Fitting a nanobody to a four-helix bundle from Bacteroidota

A lone tryptophan, the only one in the target's sequence, sits next to a phenylalanine on a helical surface dotted with isoleucines and acidic side chains. The target is a four-helix bundle protein from Bacteroidota, possibly one domain of a larger chain, and the binder is a nanobody of 114 residues. All the structures and changes in binding described here come from prediction, not from experiment.

Target sequence: MAYSDFNEKYRNRTKKFAVDIIRFYVDNCKNTDELKIIGKQLLRSGTSVAANFRAFTRGRSEAERFSKLCIVLEEADETEFWFEIIDEAELMEKSKFSHITNEAQELVKIFSTTRAKMKSNDLR

Starting nanobody: QVQLVESGGGLVQAGGSLRLSCAASGSISSIALIGWYRQAPGKQRELVAAISNRDRKLYADSVKGRFTLSRDNAKNTVYLQMNSLKPEDTAVYYCNVLTRGRYWGQGTQVTVSS

Residues are numbered sequentially along each chain, not by an antibody scheme. In the starting model, the nanobody's CDR2 covers that aromatic pair, target F81 and W82. Its framework meets target D33, E34, I37 and K40, while CDR1 lies by target I85 and CDR3 reaches target E34 and E90. A script chooses the substitutions, all in the nanobody, and each design is built on and compared with the best design so far.

1. A32P changes a CDR1 alanine that only grazes target I85, E88 and A89. The substitution is predicted to be beneficial and is carried forward. Proline settles against E88 and A89, and binder T99 now packs on A89 too, although binder L47 loses its contact with target I37. The ring probably helps by adding a compact nonpolar surface while restraining the loop's backbone.

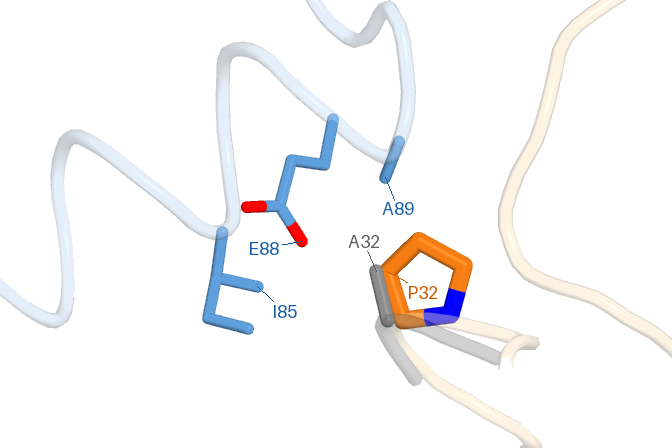
A32P beside target I85, E88 and A89, with the old side chain in gray, the new one in orange and target residues in blue. These views use one predicted model apiece and draw its polar contacts as dashes; the description keeps to bonds found in a majority of the models.

2. N53T replaces a CDR2 asparagine in light contact with target I85 and E88. This is predicted to boost binding, so it joins P32 in the best design so far. Threonine itself only brushes F81 and I85, but its surroundings shift: binder R54 trades a salt bridge with target E84 for one with D77, binder L47 regains I37, and binder R56 moves near the like-charged target R44. The benefit may be indirect, with the branched side chain changing how the loop sits.

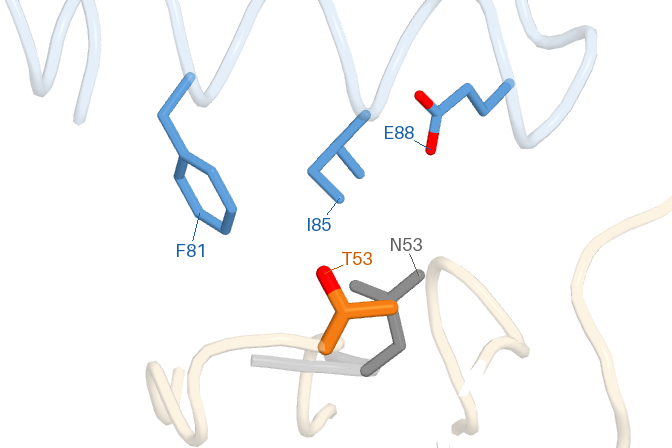
N53T with target F81, I85 and E88.

3. T99S removes a methyl group from a CDR3 threonine that now barely reaches target A89. The change is predicted to be neutral and is not kept. Serine packs on A89, and binder R56 gains a hydrogen bond to target Q41, but these new contacts bring no evident advantage.

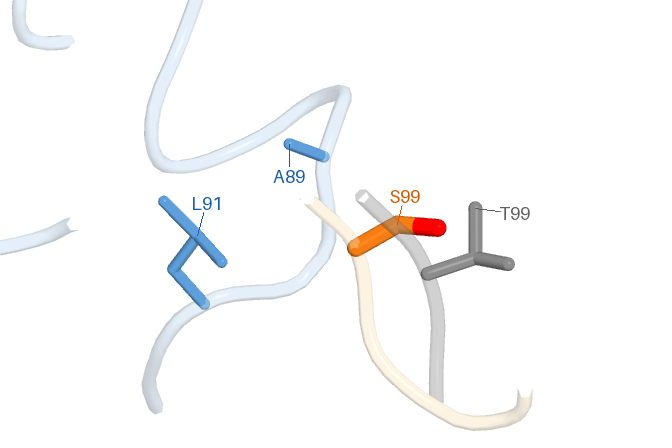
T99S near target A89 and L91.

4. S52W puts tryptophan in place of a CDR2 serine that rests on target F81. It is predicted to be strongly deleterious, and threonine 53 and proline 32 remain the only changes kept. The variant has no reliable modelled pose, so its contacts are unknown. Although an aromatic ring might seem a natural partner for F81 and W82, there is probably too little room for one here.

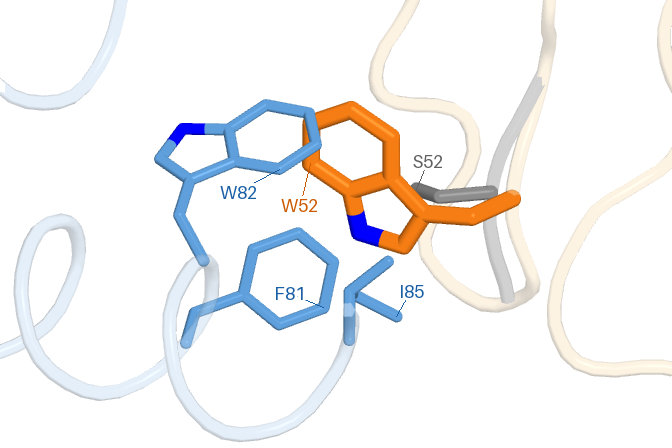
S52W laid onto the earlier design's pose, with target F81, W82 and I85.

5. R100K swaps one positive side chain for another in CDR3, where the arginine by now makes only glancing contact with target E90. The predicted effect is neutral, and arginine stays. Lysine touches E90 just as lightly, suggesting that nothing here depends on the particular shape of arginine's tip.

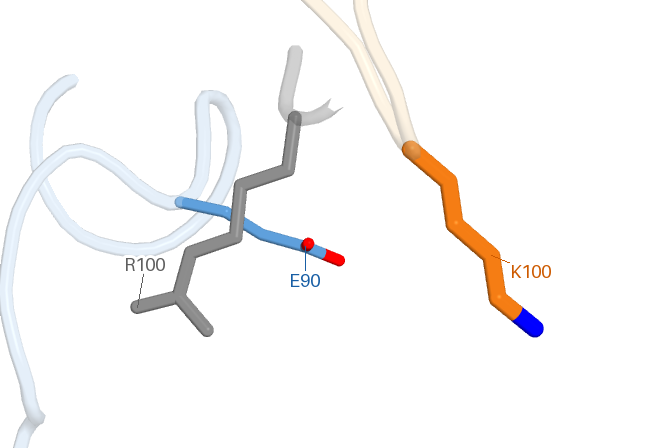
R100K beside target E90, with the old binder laid onto the new pose.

6. S29A alters a CDR1 serine that has no lasting contact with the target. Binding is predicted to be essentially unchanged, and the design is set aside. Alanine makes no steady contact either, as one would expect for a position off the interface.

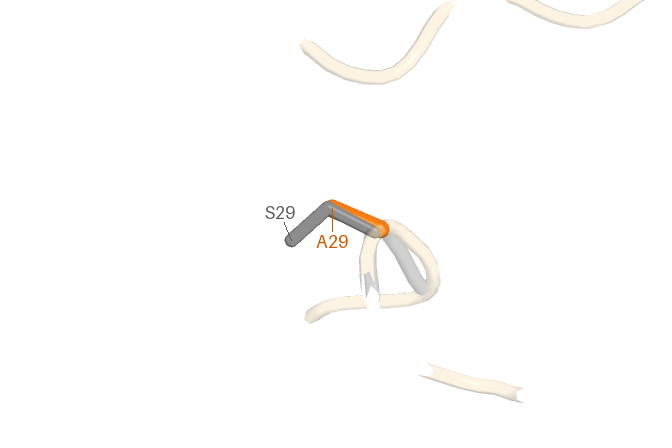
S29A, with no target residue close enough to be drawn.

7. S52R+R100G changes both the serine lying against target F81 and the arginine skimming target E90. The pair is predicted to diminish binding sharply and is dropped. No dependable pose emerges. Arginine may crowd position 52 as tryptophan seems to, but this design alone cannot divide the blame between the substitutions.

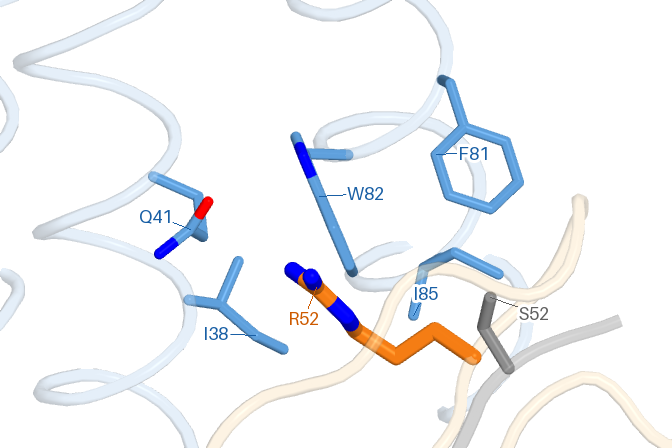
S52R laid onto the earlier design's pose, with target I38, Q41, F81, W82 and I85.

8. S52A+L58I pairs a change to the serine on target F81 with one to a CDR2 leucine nestled among target I37, I38, Q41 and W82. Together they are predicted to be neutral, so neither is adopted. Alanine packs on F81, W82 and I85, isoleucine keeps the leucine's partners, and binder R56 is no longer close to target R44. Both substitutions may be harmless, or a gain from one may hide a loss from the other.

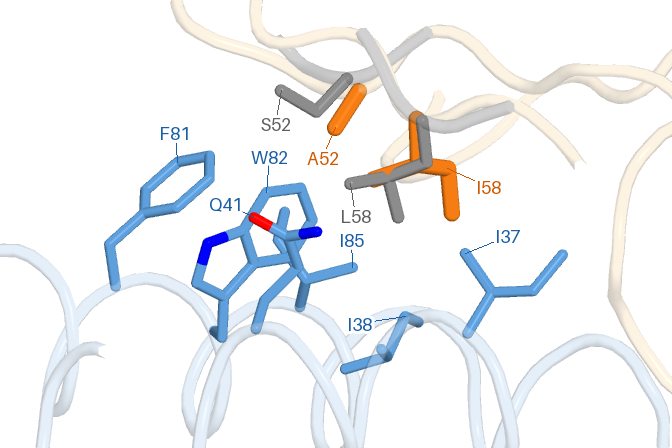
S52A+L58I among target I37, I38, Q41, F81, W82 and I85.

9. P32L exchanges the proline that sits against target E88 and A89 for leucine. This design is predicted to diminish binding greatly, and proline is retained. Leucine packs on I85 and E88 but not A89, and farther away binder L58 loses target I38. A longer hydrophobic side chain apparently cannot replace the ring's compact shape or its hold on the backbone.

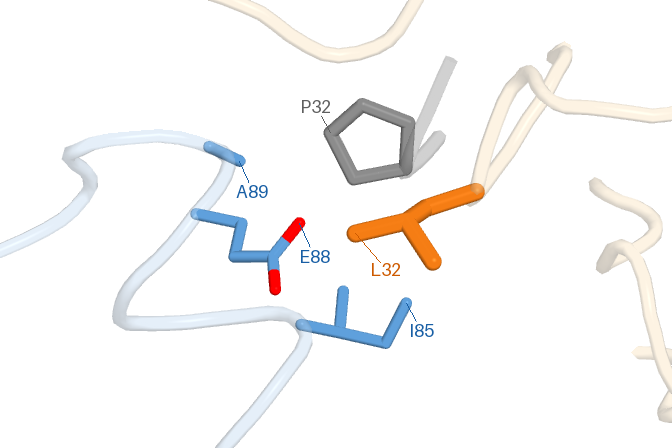
P32L with target I85, E88 and A89.

10. P32G takes the same proline, packed on target E88 and A89, down to glycine. The substitution is predicted to be highly deleterious and is discarded. Glycine scarcely touches F81 and I85, and binder L58 again comes away from target I38. Since alanine, leucine and glycine all trail proline, the likely requirement is rigidity combined with a close fit.

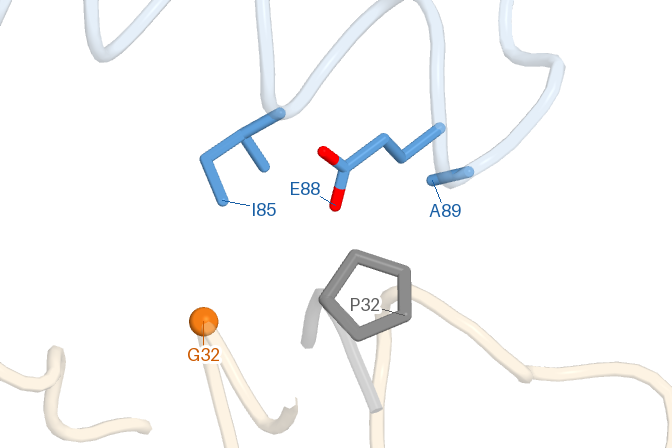
P32G with target I85, E88 and A89.

11. R56W+Y59F changes two CDR2 residues. Binder R56 lies along target E78, F81 and W82, forms a salt bridge with E78 and sits near target R44, while binder Y59 just brushes target I37. The combination is predicted to be deleterious and is not carried forward. Tryptophan still packs on E78, F81 and W82 but cannot form the salt bridge, phenylalanine grazes I37 as tyrosine did, and binder L58 loses I38. The missing charge is a plausible cause, though Y59F may contribute.

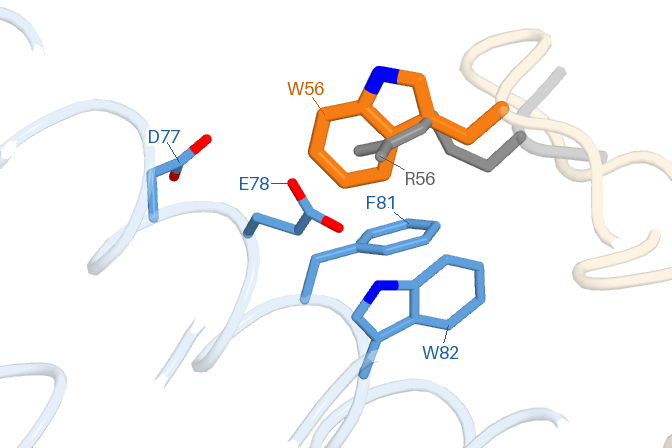
R56W with target D77, E78, F81 and W82.

12. R56G removes the side chain that pairs with target E78 and lies across F81 and W82. It is predicted to diminish binding severely, so arginine remains. Glycine makes only faint contact with the two rings and none with E78. Arginine seems to do two jobs, with its long stem covering the aromatic surface and its tip meeting the acid, and these appear to outweigh any repulsion from target R44.

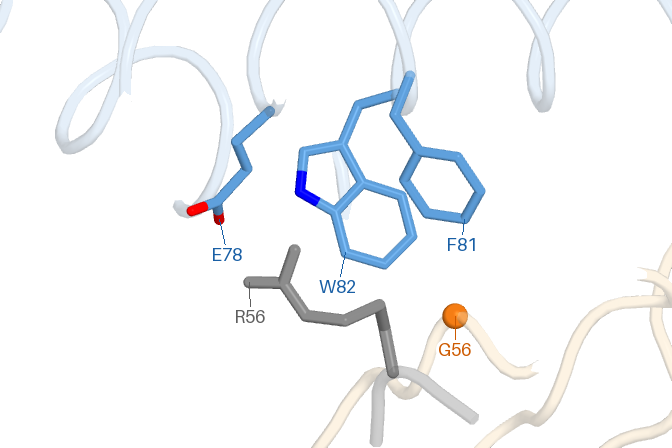
R56G with target E78, F81 and W82.

13. R100G, this time alone, replaces the arginine that lightly touches target E90. The change is predicted to be deleterious, though less so than the pair in design 7, and it is not kept. Glycine barely reaches A89, and binder L47 loses target I37. So faint an original contact hardly explains the loss. Because lysine is tolerated, positive charge near this acidic edge may matter, or glycine may loosen CDR3. The comparison with design 7 also suggests that S52R does harm of its own.

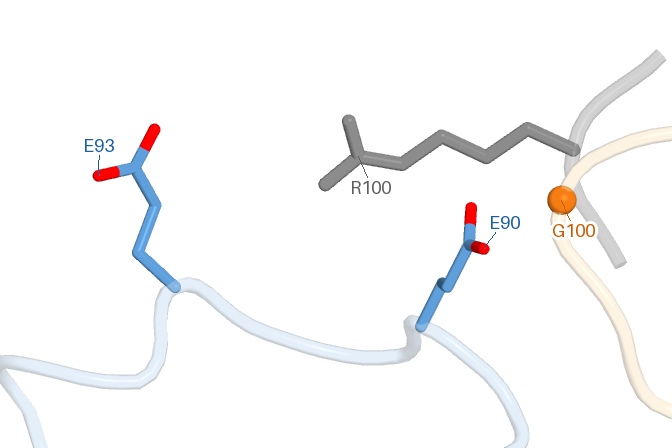
R100G near target E90 and E93.

14. L58Y introduces tyrosine where leucine fits among target I37, I38, Q41 and W82. The design is predicted to be strongly deleterious, and leucine stays. The model finds no trustworthy pose. Given that isoleucine preserves these contacts in design 8, the hollow probably accepts a branched aliphatic side chain but not a long ring with a polar tip.

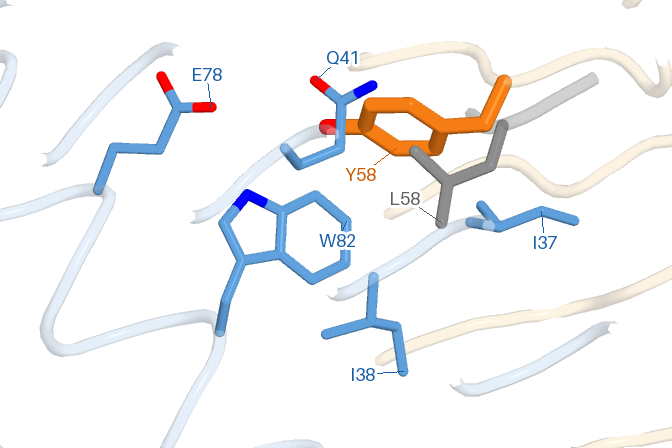
L58Y with target I37, I38, Q41, E78 and W82.

15. S52A+T99S combines changes to the serine resting on target F81 and the threonine grazing target A89. The pair is predicted to boost binding and becomes the best design so far. Alanine packs on W82 and I85, serine touches A89 only lightly, and binder L47 gives up target I37. A small nonpolar group plausibly suits the tight, hydrophobic space at position 52. Still, T99S is neutral alone and S52A is never tried alone, so the credit belongs to the pair.

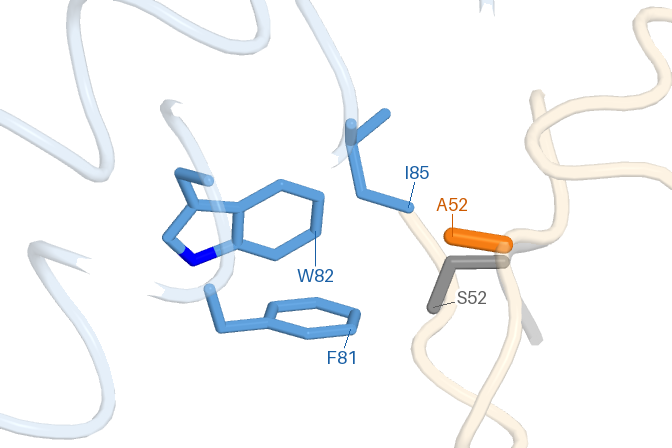
S52A with target F81, W82 and I85.

16. R56D reverses the charge of the arginine that bridges to target E78 and packs on F81 and W82. It is predicted to diminish binding drastically and is rejected. No convincing pose is found. Aspartate would probably be too short to cover the rings and would bring a negative charge close to E78, which agrees with the other losses at this position.

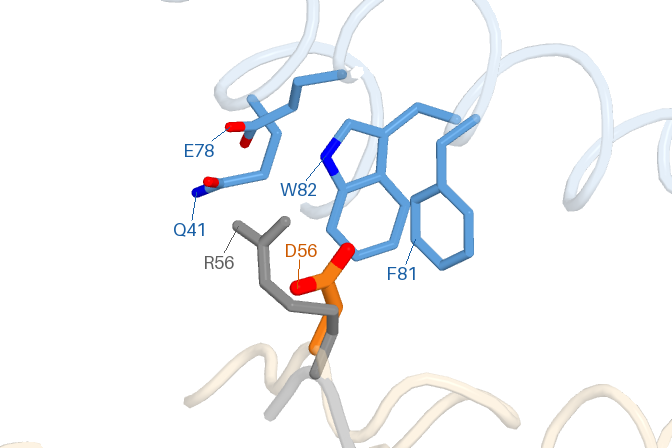
R56D laid onto the earlier design's pose, with target Q41, E78, F81 and W82.

The best design overall is design 15, which carries A32P+S52A+N53T+T99S. It is predicted to bind far better than the starting nanobody, and its interface is modelled with confidence.

Final nanobody: QVQLVESGGGLVQAGGSLRLSCAASGSISSIPLIGWYRQAPGKQRELVAAIATRDRKLYADSVKGRFTLSRDNAKNTVYLQMNSLKPEDTAVYYCNVLSRGRYWGQGTQVTVSS

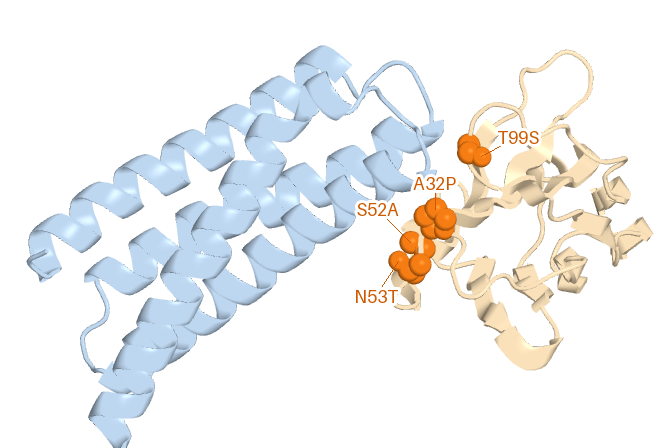
The whole final complex, with the target in pale blue, the binder in pale orange and the side chains that differ from the start as orange spheres.

The predictions favor a binder that covers the target's hydrophobic center with closely fitting side chains and meets the neighboring acids with positive charge. In CDR2, that means a small residue at 52, alanine in the best design, against target W82 and I85, with threonine at 53. Leucine, or possibly isoleucine, suits position 58 among target I37, I38, Q41 and W82. Arginine at 56 covers F81 and W82 while pairing with target E78, and binder R54 similarly rests on F81 and pairs with D77. In CDR1, proline at 32 is favored against target E88 and A89. CDR3 is more permissive, taking serine or threonine at 99 and arginine or lysine at 100.

Other modelled contacts are never tested by substitution: binder L33 on target I85, binder Y37, L47 and L98 around target D33 and E34, and the salt bridge from binder D61 to target K40. The predictions argue against bulky side chains at 52, tyrosine at 58, leucine or glycine at 32, glycine at 100, and giving up the arginine at 56, particularly for glycine or an acid.